Engineer: The target is a RusA family crossover junction endodeoxyribonuclease from Arcobacteraceae, or possibly one domain of it: MKNLLILKTIPILLNKLYQPIIRNGRPSIIKNKKAKEFIQLVQMEAIRQKIKKIDGEVSFKCDVLIKDRKNYDIDSVIKLLFDSLNGIAYKDDKFIVELIVRKHTNAEFDGLNILIEEVDNEQNLH

The starting design is a 93-residue minibinder: DDEEDFRKLFKYYQELLDAKDDKEIKKILKEAIKFAKEHGVYTEDFRTFLKFQAKNVKEEFEDEFSESAEKLYKKLMKLAEKFEELDLEELNQ

Modelled complex:
Amino acid sequence: MKNLLILKTIPILLNKLYQPIIRNGRPSIIKNKKAKEFIQLVQMEAIRQKIKKIDGEVSFKCDVLIKDRKNYDIDSVIKLLFDSLNGIAYKDDKFIVELIVRKHTNAEFDGLNILIEEVDNEQNLH
Amino acid sequence: DDEEDFRKLFKYYQELLDAKDDKEIKKILKEAIKFAKEHGVYTEDFRTFLKFQAKNVKEEFEDEFSESAEKLYKKLMKLAEKFEELDLEELNQ
């Protein structure tokens, strides 16, 4: 089973996605407004593009398209992307057994091309 | 364009969050369903989206549901139910 998710209009270059909050009590870490909006838009697009949940182990391949020539750090966006697809593309991101991410600067637009594939357990017998 | 149409439904979702009573909620839902039907957007997908937003709220506050988070969760689930009710009325016509 293969899921192809193409995100063309979602801002992906968010430098500060989490904000600590301390209010006379326990310290906690929350997603900021931009991170929550990113999750909402990814989930909307995944549902619109008919992404189906894979019940086994998966391979996650992602091309990150950056219109700007600036070399942004993308690890936080990728982690947020994993969280966004829990229960949509897979039960839990712990079932991702292969991860391939490629960053492309000077692209035509900002975007994410995501391919999620079921991994056959027979490969684990050898 | 399906992407543009879904973004307009997302704006209806934001209006639903700001709605003050059940009468306003029902009005906005009817407008959202009408828009989705006119533009060929599958309304089941928008209902699924609302349920995921409720799930996101619940997961954000796992062990400590604040009063505001509980209200938002209940509102999102209520909106999803109302969207389903209106969708069924359309099918019976």

Where do they meet?

Analyst: Binder helices 1 and 3 lie against a target helix bearing Q40, Q43, M44, E45, I47 and R48, and reach loop residues T9, K50, G87 and I88. All structures and binding outcomes here are computed predictions, not measurements.

Engineer: The first trial is E3Q/F10A, in helix 1. E3 sits near the target's like-charged E45, and F10 packs against Q40 and M44. True or false: the variant binds less tightly than the parent sequence, our best design so far.

Analyst: True, predicted binding is weaker, and no reliable pose emerges. Losing the ring may outweigh any relief of repulsion, though the two changes aren't separated.

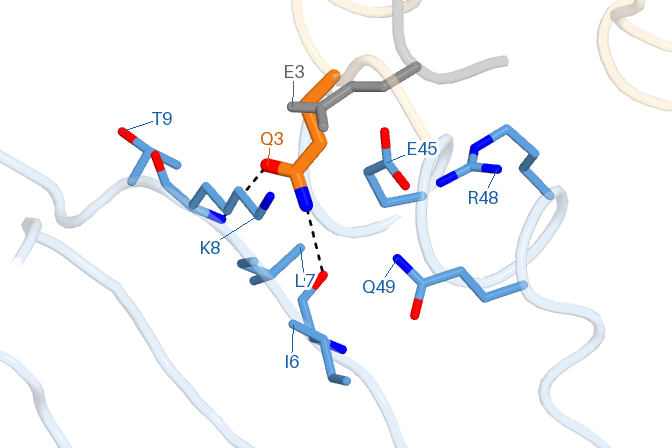
E3Q near target E45 and R48, with the old side chain gray, the new one orange and target residues blue. Dashes in these pictures mark polar contacts in a single prediction; the text counts only contacts that most of the models share.

Engineer: K37, in binder helix 2, has no lasting target contact. What happens to affinity with K37R?

Analyst: Predicted affinity holds steady. Binder Q53 gains a hydrogen bond to target Q40, but the arginine itself stays off the interface, keeping the same charge. The parent sequence stands.

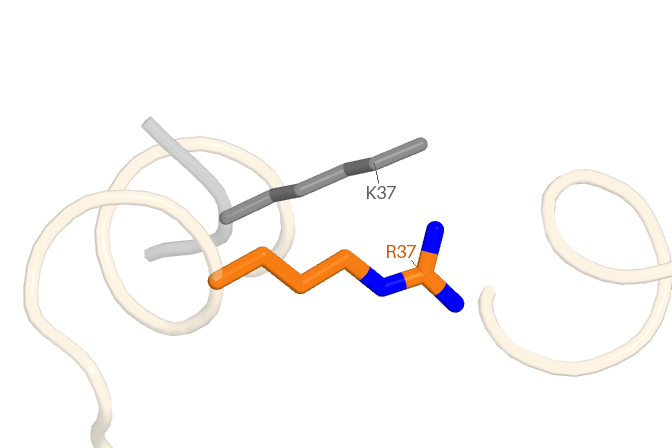
K37R, with no target residue close enough to draw.

Engineer: F49, in helix 3, rests on target Q40 and M44. What's the likely effect of F49Y?

Analyst: Likely a loss in binding. The tyrosine hydrogen-bonds to Q40 and packs against M44 and I47. Elsewhere, binder R7 gains a salt bridge to E37, while N56 loses its hydrogen bond to Q43. Perhaps a hydroxyl is awkward in this largely greasy spot.

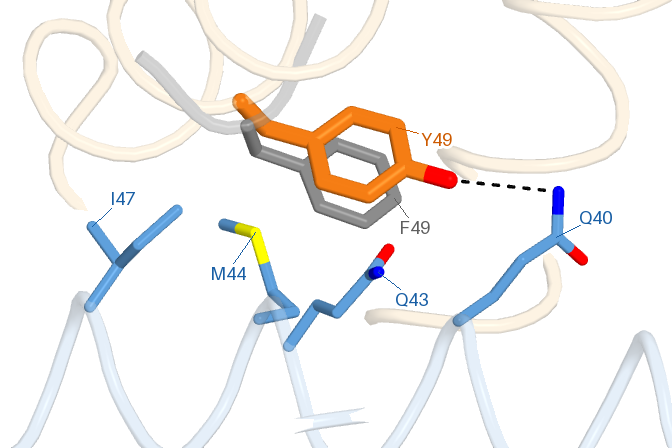
F49Y among target Q40, Q43, M44 and I47.

Engineer: Next is F6M/Y13K, in helix 1. F6 packs against target M44 and R48, while Y13 grazes Q40. Does it bind less tightly?

Analyst: Yes, far less in the prediction, with no dependable pose. Two aromatic rings go and a charge arrives, so either change could be responsible.

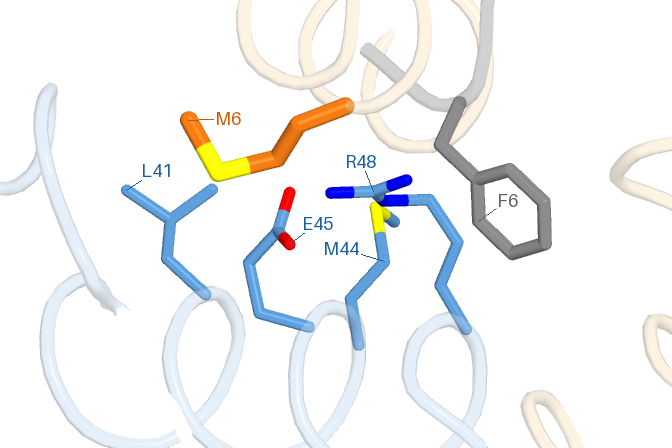
F6M, laid onto the earlier design's pose, near target L41, M44, E45 and R48.

Engineer: In helix 3, D45 touches target I47 and forms a salt bridge with K50, and Q53 hydrogen-bonds to Q43. What happens with D45E/Q53T?

Analyst: Predicted affinity falls sharply, and the pose becomes uncertain. Glutamate keeps the charge but extends it, while threonine shortens the reach toward Q43. Either might spoil a polar contact.

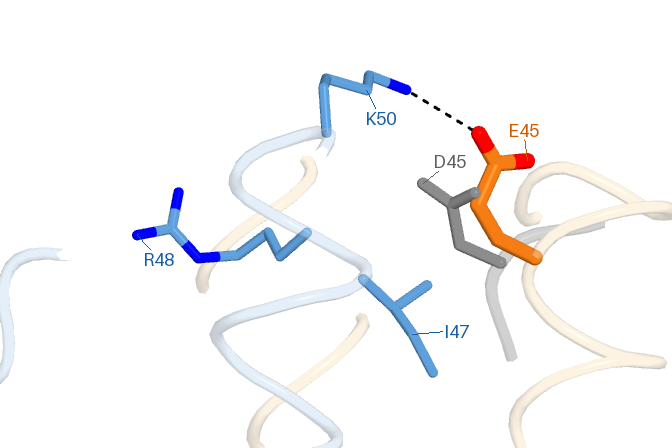
D45E near target I47, R48 and K50.

Engineer: What's the likely effect of D45N alone, at that same contact with I47 and K50?

Analyst: Likely a loss, again without a trustworthy pose. Asparagine is about aspartate's size but neutral, which suggests the charge facing K50 matters.

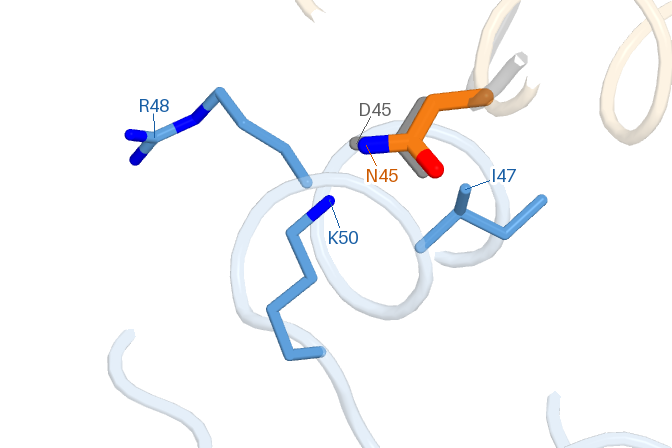
D45N, laid onto the earlier design's pose, near target I47, R48 and K50.

Engineer: Now R7S/F49L. Binder R7 hydrogen-bonds to target T9, and F49 lies on Q40 and M44. True or false: binding weakens.

Analyst: True, it is predicted to weaken greatly, and no firm placement emerges. Serine lacks arginine's reach and leucine offers less surface than phenylalanine, so both could contribute.

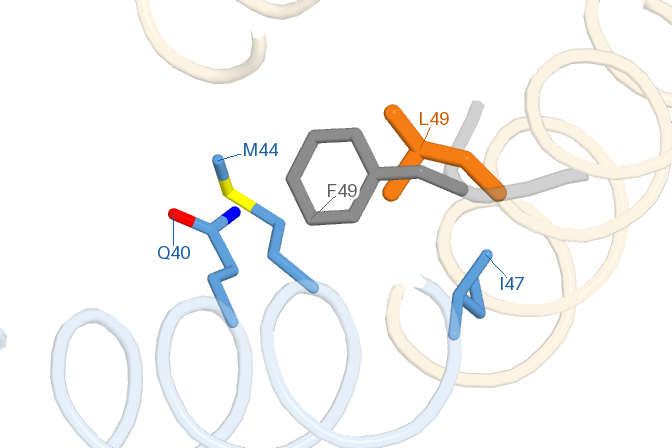
F49L near target Q40, M44 and I47.

Engineer: In helix 3, T48 leans on target I47, and Q53 bonds to Q43. What does T48I/Q53L do to affinity?

Analyst: Computed affinity drops steeply, leaving the pose unresolved. Leucine cannot make that hydrogen bond, and isoleucine may crowd I47. Both variants lacking Q53 fare badly, but each carries another change.

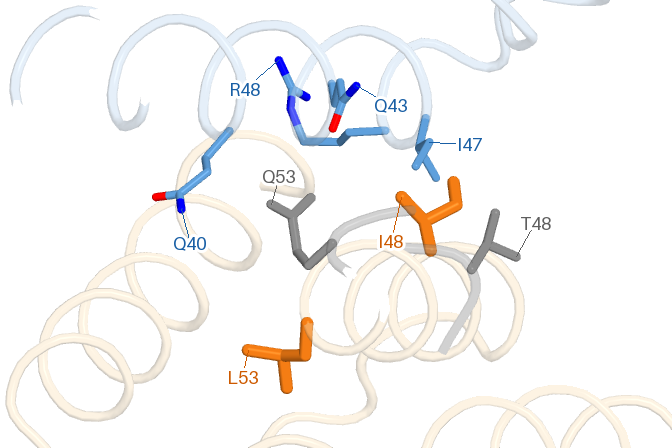
T48I/Q53L, laid onto the earlier design's pose, near target Q40, Q43, I47 and R48.

Engineer: D2, at the start of helix 1, packs against target R48. What's the likely effect of D2Y?

Analyst: Likely no real change, so the parent sequence stays. Tyrosine also packs against R48, and binder Q53 and K55 gain hydrogen bonds to Q40 and the N86 backbone. A ring beside arginine may make up for the lost charge.

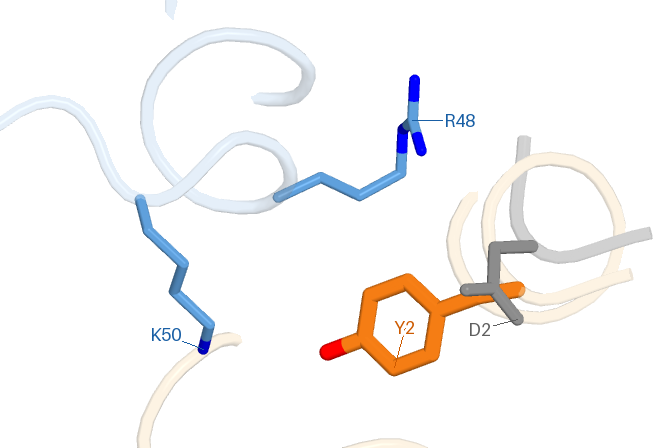
D2Y near target R48 and K50.

Engineer: F49Q replaces the binder ring that covers Q40 and M44. True or false: it binds less tightly.

Analyst: True, modelled binding is much weaker, with no convincing pose. Together with the tyrosine and leucine variants, this suggests the position wants a large, wholly nonpolar ring.

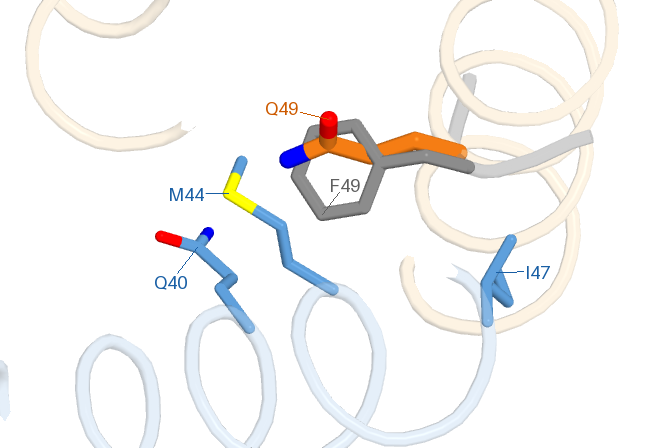
F49Q, laid onto the earlier design's pose, near target Q40, M44 and I47.

Engineer: Binder D2 contacts R48, and T48 contacts I47. What happens to affinity with D2Q/T48V?

Analyst: Predicted affinity falls, and the binder's placement is unclear. Glutamine offers R48 neither a negative charge nor a ring, and valine removes threonine's hydroxyl. Either could matter.

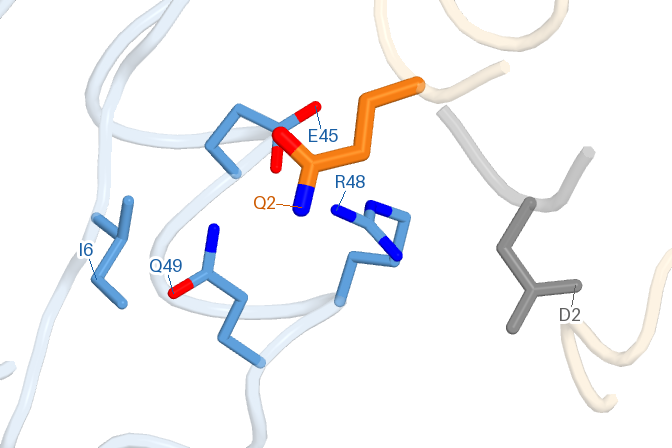
D2Q, laid onto the earlier design's pose, near target I6, E45, R48 and Q49.

Engineer: Consider F6M/K75R. F6 sits on target M44 and R48, while K75, in helix 4, makes no regular target contact. What's the likely effect?

Analyst: Likely a gain, and this becomes the parent sequence. M6 keeps both contacts, R75 stays off the interface, and binder E3 now touches L7 and K8, hydrogen-bonding to the K8 backbone. Flexible methionine may settle well against M44, but neither change is isolated. The result also casts suspicion on Y13K in the earlier pair.

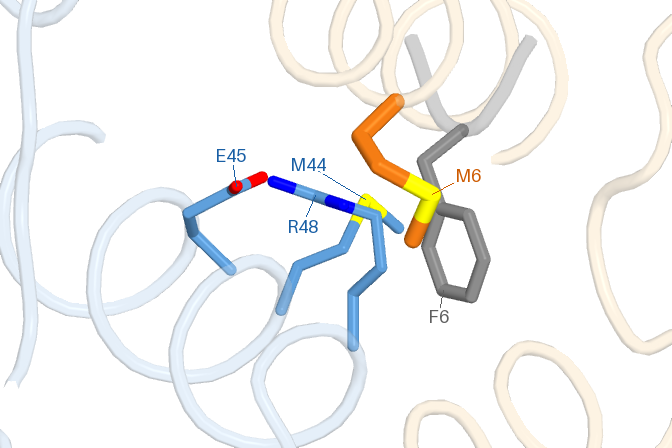
F6M near target M44, E45 and R48.

Engineer: On that parent sequence, take R7L/F52I. R7 touches target T9 and hydrogen-bonds to its backbone, and F52, in helix 3, packs against Q43, G87 and I88. Is binding weaker?

Analyst: Yes, it is predicted to be far weaker. L7 contacts L41 instead, and I52 touches I47 and I88. The lost hydrogen bond and the lost coverage of Q43 and G87 are both plausible causes.

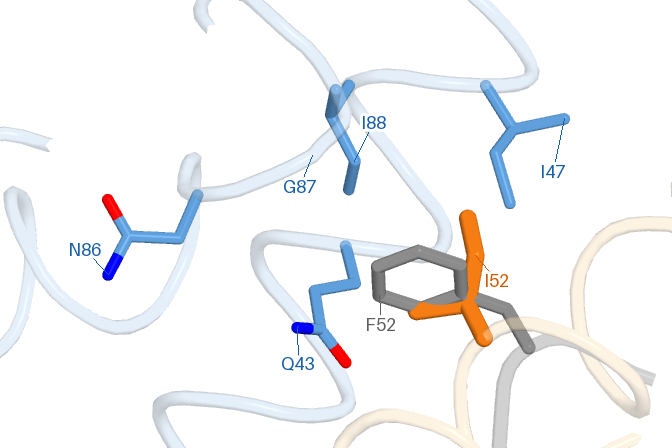
F52I near target Q43, I47, N86, G87 and I88.

Engineer: Binder Y13 only brushes target Q40. What happens to affinity with Y13N?

Analyst: Predicted affinity falls a long way, and no reliable pose remains. So light a contact hardly explains that. The ring may support the binder's own packing, which would also fit the lysine variant.

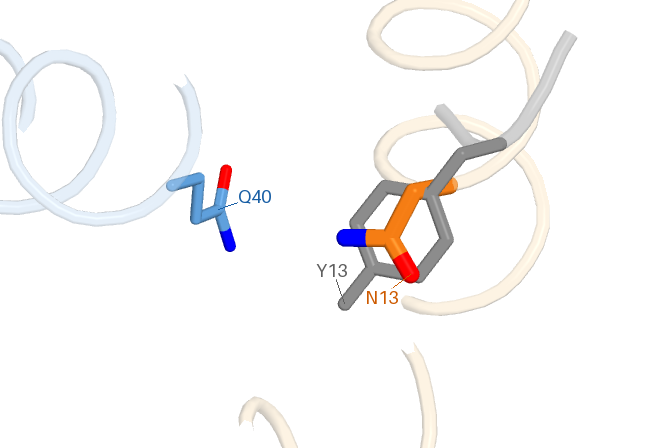
Y13N near target Q40.

Engineer: V57, in helix 3, has no persistent target contact. What's the likely effect of V57I?

Analyst: Likely a gain, and it carries forward. I57 makes no steady contact either, but binder Y13 now hydrogen-bonds to Q40, and E3 trades contacts along L7 to T9 for a salt bridge with R48. The extra carbon may subtly adjust how the binder's helices pack.

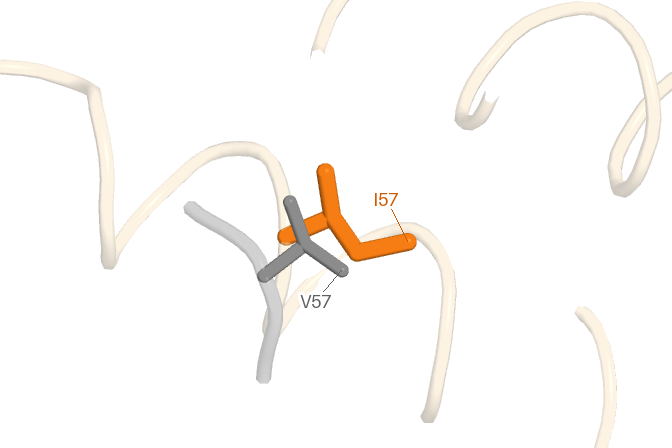
V57I, with no target residue close enough to draw.

Engineer: S68E/K82G changes two helix 4 residues, neither in steady contact with the target. True or false: it binds less tightly.

Analyst: True, predicted binding is much weaker. Both positions remain off the interface, while binder D2 loses its packing and salt bridge with R48, and F46 gains contact with M44. Glycine might loosen the helix, or glutamate disturb the fold, but the contacts don't settle it.

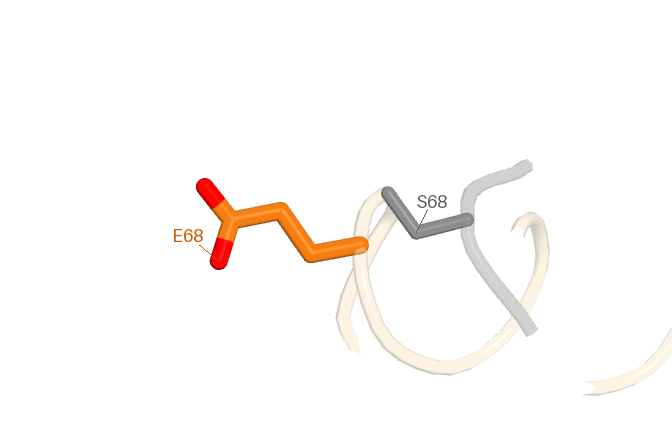
S68E, with no target residue close enough to draw.

Engineer: Which design is best overall?

Analyst: F6M/V57I/K75R, which has a confidently modelled interface and is predicted to bind far better than the start: DDEEDMRKLFKYYQELLDAKDDKEIKKILKEAIKFAKEHGVYTEDFRTFLKFQAKNIKEEFEDEFSESAEKLYKRLMKLAEKFEELDLEELNQ

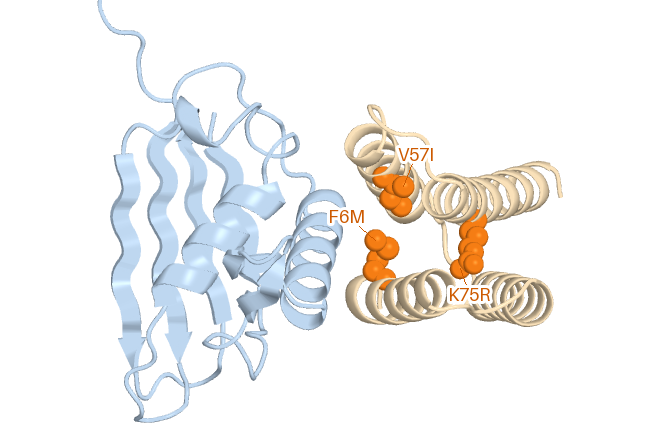
The final complex, with the target pale blue, the binder pale orange and side chains differing from the start as orange spheres.

Engineer: What does this target want from a binder?

Analyst: The predictions favor nonpolar cover over target M44 and its neighbors, supplied by binder M6, F10 and F49, with F52 reaching I88. Around that, they favor a short acid at binder position 45 for K50, tyrosine at 13 by Q40, and isoleucine at 57 away from the interface. Binder D2 and E3 pair with R48, though tyrosine also served at position 2 in the starting design. R7 facing E45, T48 on I47 and Q53 bonding to Q43 look worth keeping, although, like F10 and F52, they change only in pairs.

They disfavor polar groups at binder position 49, neutralizing D45 and replacing Y13 with a small polar residue. Even changes away from the target deserve care, because they can shift predicted binding either way.